Biochemist: The target is the Ruminococcus sporulation initiation factor Spo0A C-terminal domain-containing protein: MKNDIFKNIAIQNGTTEAEVKREIEKSIAEACKDPNAPINNIGSGTVPTPEEVMEYILKEVVKTKMN

The starting nanobody, numbered sequentially, is: EVQLVESGGGVVQPGGSLRLSCAASGFSFPIIASYWYRQAAGIERELIASITIVGDTEYVDSVKGRFTISRDNSENTMYLQMNSLRAEDTGLYYCAALFLSVNPRGGLSLFDYWGQGTLVTVSS

This is the structural model for those sequences.
């Protein structure tokens, strides 16, 4: 299921799924260096995975719809 | 530059059907989710349907069973099939898209972009 997300991103950006995950991992790690960043609350006490972040983002989309 | 262009609006009788299209172009960021909103005169804009990049859909109760959101992967186009239309469905219909900006140098951002709207009038 999460593979479909990264596949679609790879297709849209003309790259590979592995590269997409790597770029997202680096962006997450960099964002987590700010201890006040909300992204720090997504993982189970550490830097969240690309899968965890994407799941959170999709959840927020549903929440936005309910408003 | 990103463009979302709605089409398919028009005048239709109660009980009729219309299909709206939202064509996306000019984007270099992935689209994570797409939405249809509507706005009747004098009322705040209302989210009515959404579809995610994995195909999950949501609808407000007032349109469930009558409206169907869908996506055509080959055309970068989203649709809203509207059946059993009622006078209260009259309004300006907007598509919107949620983009994820991924910057390998340390950024993740979410951006919304909106179309200009297409008018739907349900009138006898």
């Amino acid at each position: 299921m999460k593979n479909d997300i990264f596949k679609n991103i790879a297709i849209q950006n003309g790259t590979t799924e592995a590269e997409v995950k790597r770029e997202i991992e680096k962006s997450i790690a960099e964002a987590c260096k700010d201890p006040n960043a909300p992204i720090n609350n997504i993982g189970s006490g550490t830097v969240p995975t690309p899968e965890e972040v994407m799941e959170y983002i999709l959840k927020e989309v549903v929440k936005t719809k309910m408003n | 530059e990103v463009q979302l262009v709605e089409s398919g609006g028009g005048v239709v009788q109660p009980g009729g059907s219309l299909r709206l299209s939202c064509a996306a172009s000019g984007f270099s960021f992935p689209i994570i989710a797409s939405y249809w909103y509507r706005q009747a005169a004098g009322i705040e804009r209302e989210l009515i349907a959404s579809i995610t990049i994995v195909g999950d859909t949501e609808y407000v109760d007032s349109v469930k069973g009558r409206f169907t959101i869908s996506r055509d992967n080959s055309e970068n186009t989203m649709y809203l099939q509207m059946n059993s239309l009622r006078a209260e469905d009259t309004g300006l219909y907007y598509c919107a898209a949620l983009f994820l900006s991924v910057n390998p140098r340390g950024g993740l951002s979410l951006f919304d972009y909106w179309g200009q709207g297409t008018l739907v009038t349900v009138s006898s």

Structural biologist: All structures and outcomes here are a model's predictions, plausible but unverified by measurement.

Biochemist: The first step is P30Y+I53F+P104S. Nanobody P30 and I53 contact target I9 and N8 respectively, while P104 grazes the surface. Does this variant outperform the starting sequence?

Structural biologist: No, it is predicted to underperform. It has no reliable placement on the target, so no single mutation can be blamed.

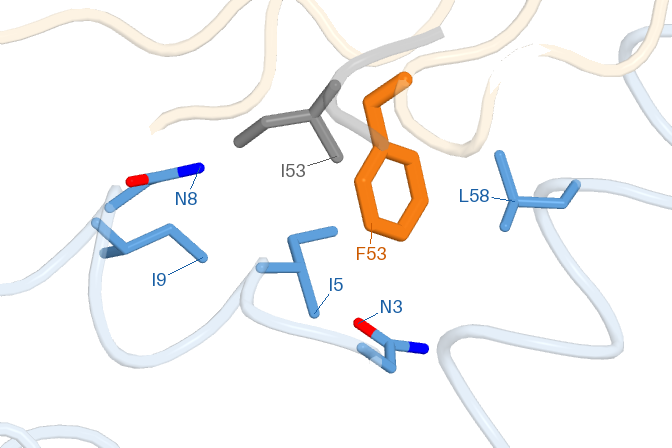
I53F near target N8 and I9, with the old side chain gray, the new orange and target residues blue. Each close-up shows one of several predicted models, with close polar atoms joined by dashes; the text goes by what most predictions agree on, which may be fewer bonds.

Biochemist: Nanobody S50 brushes target K65, and G106 brushes target E30 and A31. Does S50T+G106E change the hold?

Structural biologist: Not really; predicted binding is similar, so the parent sequence stays. T50 packs against target M66, while E106 finds no lasting partner.

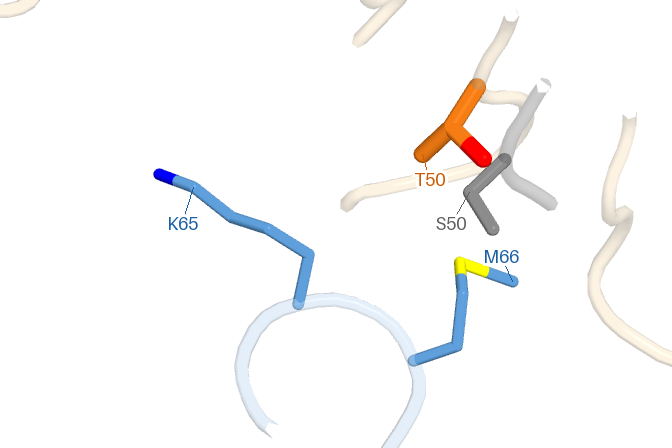
S50T beside target K65 and M66.

Biochemist: In CDR3, L100 rests against target M54 and I57. Could L100I weaken the interaction?

Structural biologist: Yes, the model expects so, and finds no convincing pose. Isoleucine branches closer to the backbone, which may fit this hydrophobic patch poorly.

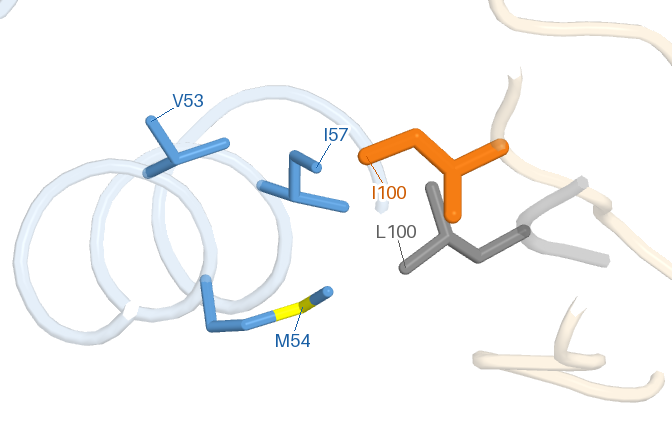
L100I near target M54 and I57.

Biochemist: Nanobody E58 leans on target K65, and P104 skims target E23, K26 and S27. Does E58F+P104A gain affinity?

Structural biologist: No, predicted affinity falls, and the pose is uncertain. Removing a negative charge beside lysine might contribute.

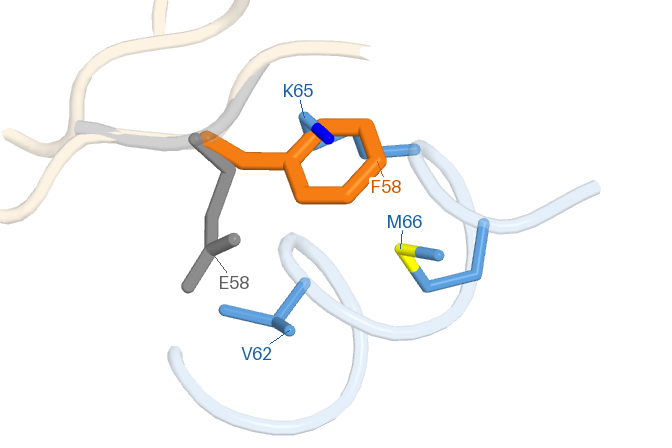
E58F overlaid on the earlier pose, near target K65 and M66.

Biochemist: Nanobody A33 and T52 lightly touch target V61 and L58 respectively; Y59 has no steady contact. Does A33M+T52V+Y59W outperform the parent sequence?

Structural biologist: No, it is predicted to do worse. Without a dependable pose, contacts cannot explain why.

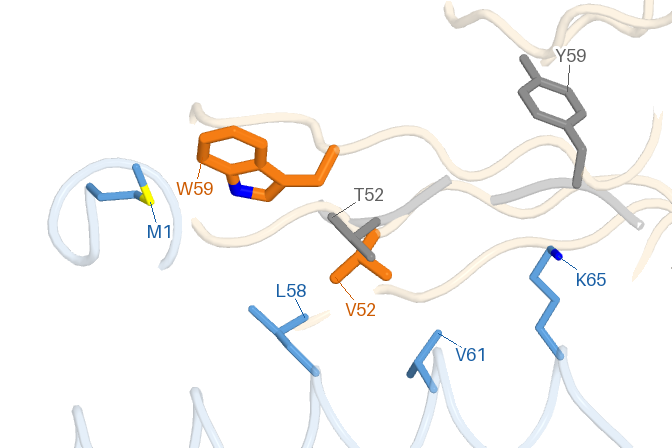
Y59W and T52V overlaid on the earlier pose, near target L58, V61 and K65.

Biochemist: Nanobody F29 lacks a steady partner, G106 is marginal, and L108 meets target S27 and I39. Does F29N+G106R+L108Y hold on differently?

Structural biologist: Yes, it holds better in the model and becomes the parent sequence. Y108 lies against target Y56 and I57, and P104 now meets target E30. N29 and R106 make only glancing contacts, so the aromatic ring reaching a hydrophobic helix face is a plausible, though unisolated, cause.

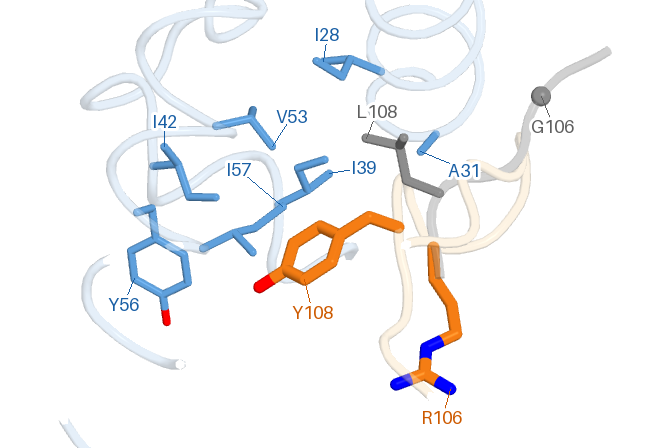
L108Y and G106R near target I39, Y56 and I57.

Biochemist: CDR3's V102 now sits against target I24 and S27. Could V102M weaken the interaction?

Structural biologist: Unlikely; it is predicted to strengthen it, and is carried forward. M102 packs only against target S27, so the contacts leave the gain unexplained.

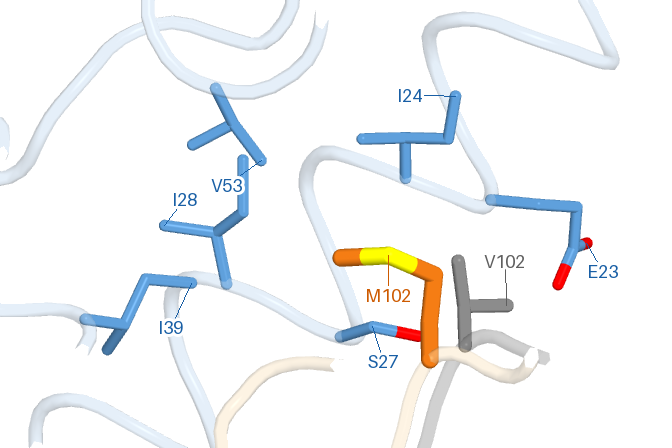
V102M near target E23, I24 and S27.

Biochemist: M102P+Y108L replaces the side chains meeting target S27, Y56 and I57. Is that an affinity gain?

Structural biologist: No, computed affinity drops. P102 only grazes target S27, and L108 settles there too, away from target Y56 and I57. Losing the tyrosine's reach may matter.

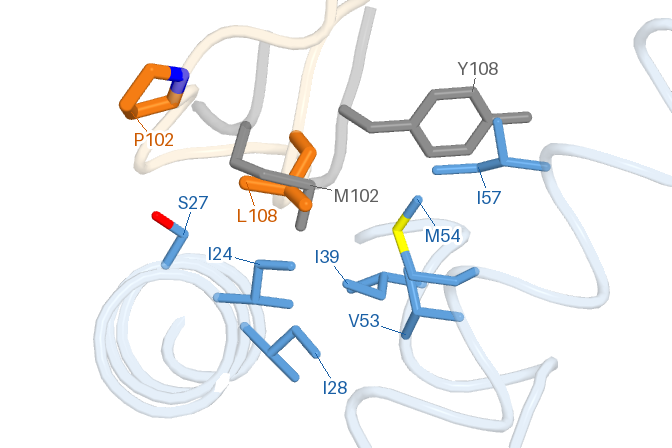
Y108L and M102P near target S27, I39 and I57.

Biochemist: In CDR1, P30 touches target I9, while S34 has no stable contact. Does P30Y+S34M outperform the parent sequence?

Structural biologist: It does in the prediction, and both mutations are kept. Y30 spans target I9, N13, V20 and I24 and hydrogen-bonds to target E23, while M34 finds no partner. Tyrosine probably suits this largely hydrophobic patch with an acidic edge, suggesting its companions or background caused the first step's loss.

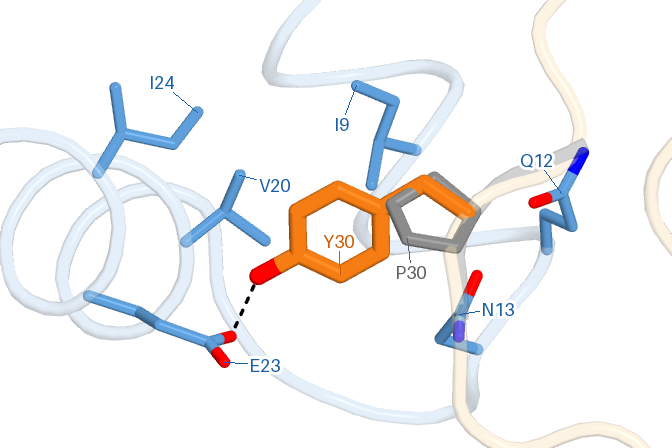
P30Y among target I9, N13, V20, E23 and I24.

Biochemist: Now M102 contacts target E23, I24 and S27, and Y108 contacts target I39, V53 and I57. Does M102P+Y108L change the hold here?

Structural biologist: Not really; modelled binding is comparable, and the parent sequence stays. P102 meets target E23, L108 meets target S27, and nanobody N103 gains a backbone hydrogen bond to that serine. This may offset lost contacts, so the same mutations can fare differently in a new background.

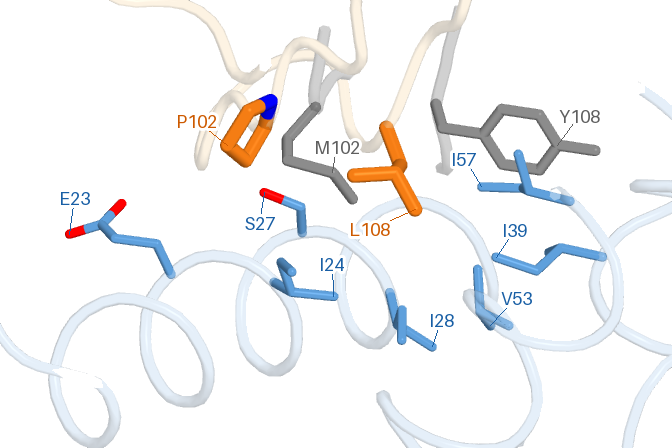
Y108L and M102P near target E23, S27 and I57.

Biochemist: Nanobody N29 and I31 make backbone hydrogen bonds to target N13 and Q12, and Y108 covers its hydrophobic patch. Could N29P+I31Y+Y108G weaken binding?

Structural biologist: Yes, the predicted loss is large, with no trustworthy pose. Proline cannot donate a backbone hydrogen bond and glycine has no side chain to pack; either might contribute.

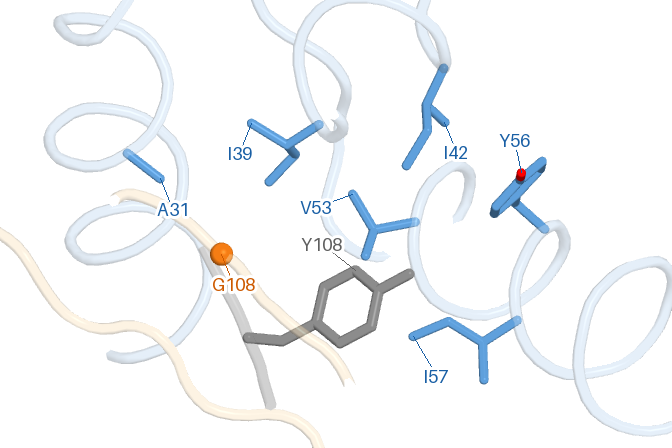
Y108G near target I39, V53 and I57.

Biochemist: In CDR3, L98 contacts target V61, L110 contacts target I57, and G107 skims target S27, A31 and I39. Does L98I+G107S+L110F gain affinity?

Structural biologist: No, expected affinity falls sharply, and placement is unresolved. Reshaping side chains against this helix may spoil the loop's fit.

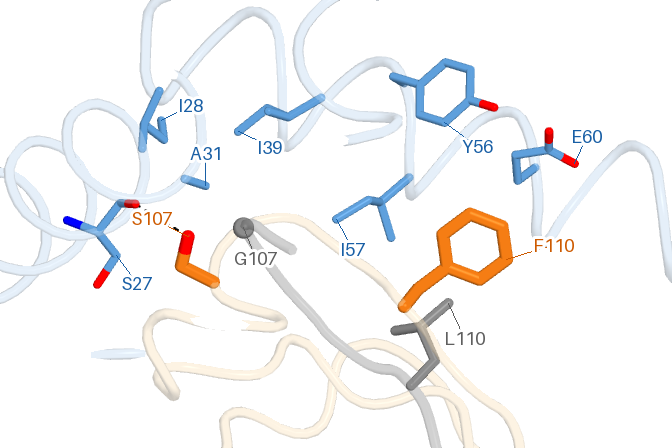
G107S and L110F near target S27, I39 and I57.

Biochemist: Nanobody I53 nestles against target N8, I9 and L58, E58 against target M66, and Y108 against target I39, V53 and I57. Does I53Y+E58W+Y108V outperform the parent sequence?

Structural biologist: No, it is predicted to be far worse, without a credible pose. Aromatics at nanobody 53 and 58 again accompany a loss, perhaps through crowding, though Y108 also disappears.

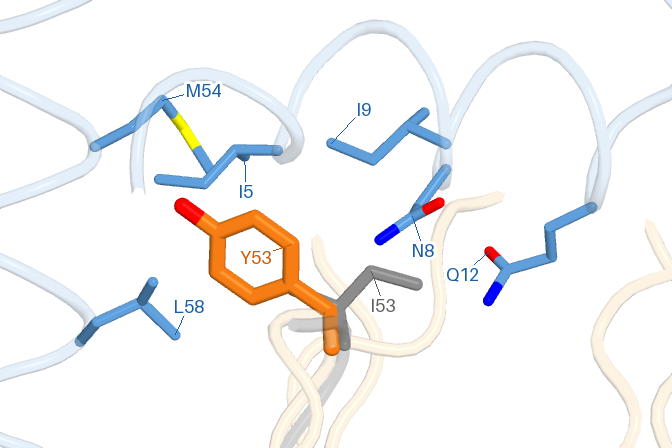
I53Y overlaid on the earlier pose, near target N8, I9 and L58.

Biochemist: Nanobody I31 engages target Q12, V54 target I5, and M102 target E23, I24 and S27. Does I31Y+V54F+M102H hold on differently?

Structural biologist: Yes, it loses much of its modelled hold, and no clear pose emerges. These sites may lack room for aromatic rings.

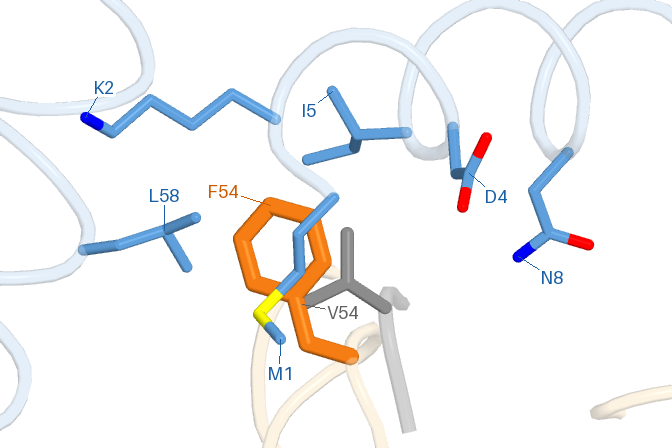
V54F near target D4, I5 and N8.

Biochemist: Nanobody S28 brushes target N13, and M102 still covers target E23, I24 and S27. Could S28T+M102P weaken the interaction?

Structural biologist: Unlikely; predicted binding strengthens, giving a new parent sequence. T28 makes a backbone hydrogen bond to target N13, and P102 meets target E23. Nanobody N103 again bonds to target S27, and L100 reaches target I24. Proline may shape CDR3 usefully when Y108 remains, but its effect cannot be separated from threonine's.

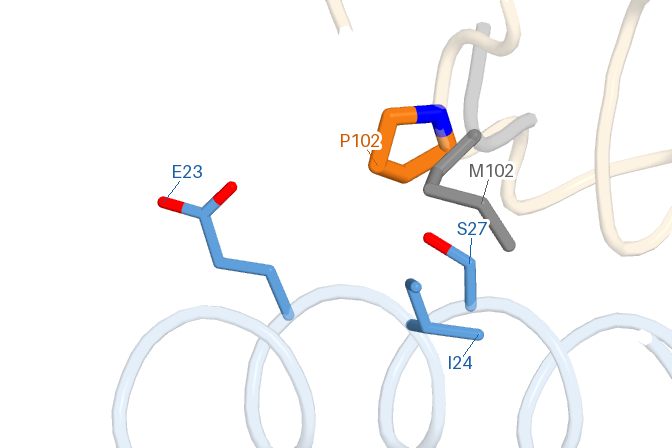
M102P beside target E23, I24 and S27.

Biochemist: Nanobody Y30 bridges target I9, N13, V20, E23 and I24, while I53 contacts target N8 and I9. Does Y30I+I53L gain affinity?

Structural biologist: No, predicted affinity drops steeply. L53 preserves the isoleucine's contacts, but I30 retains only target I9, pointing to the lost ring and hydroxyl as the likelier cause.

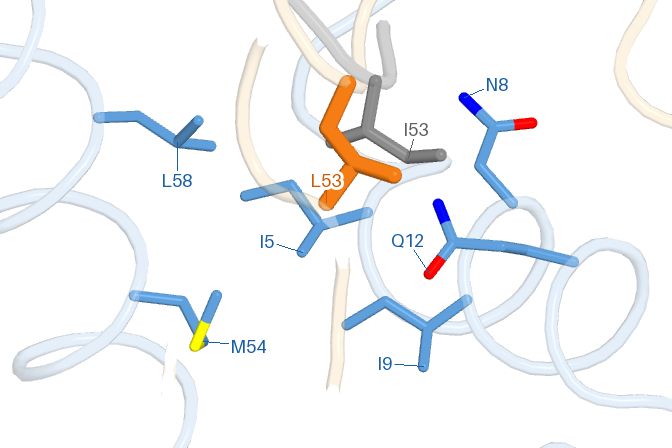
I53L near target N8, I9 and L58.

Biochemist: In CDR3, R105 grazes target A31, and F111 has no consistent contact. Does R105S+F111L outperform the parent sequence?

Structural biologist: No, predicted performance is on par, so neither mutation is kept. The replacements stay equally peripheral, which probably explains it.

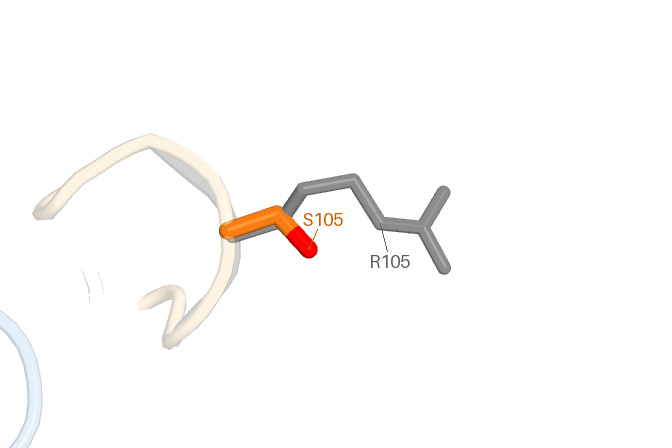
R105S, with no target residue close enough to draw.

Biochemist: Which design comes out best overall?

Structural biologist: The one carrying S28T+F29N+P30Y+S34M+V102P+G106R+L108Y, predicted to be far better than the start, with a confidently modelled interface: EVQLVESGGGVVQPGGSLRLSCAASGFTNYIIAMYWYRQAAGIERELIASITIVGDTEYVDSVKGRFTISRDNSENTMYLQMNSLRAEDTGLYYCAALFLSPNPRRGYSLFDYWGQGTLVTVSS

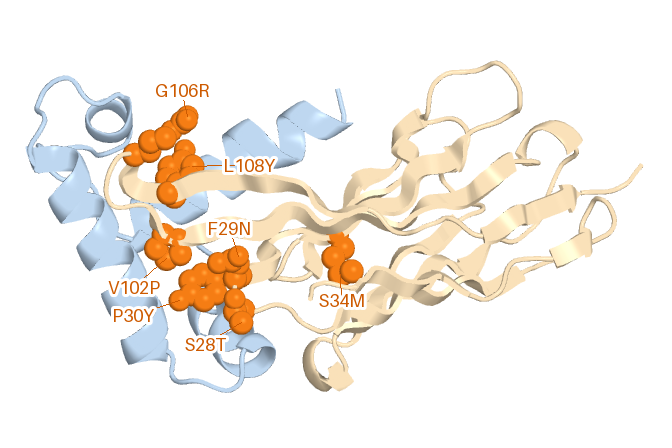
The final complex, with the target pale blue, the nanobody pale orange and mutated side chains as orange spheres.

Biochemist: What does this target want from a binder?

Structural biologist: The predictions favor hydrophobic packing across its helices, edged with hydrogen bonds. They favor tyrosine at nanobody 30, reaching target I9, V20, I24 and E23, and at 108, covering target I39, V53 and I57. Aliphatic side chains suit nanobody I53 and V54, against the target's first helix, and L100 and L110, against target M54, I57 and V61.

Nanobody T28, N29 and I31 supply backbone hydrogen bonds to target N13 and Q12. Nanobody N103, following proline, bonds to target S27, and D112 forms a salt bridge with target K65.

The predictions disfavor shrinking either tyrosine or replacing nanobody L100 with isoleucine. Aromatics at nanobody 31, 53, 54, 58 and 110 also look best avoided, though that evidence comes only from combined mutations.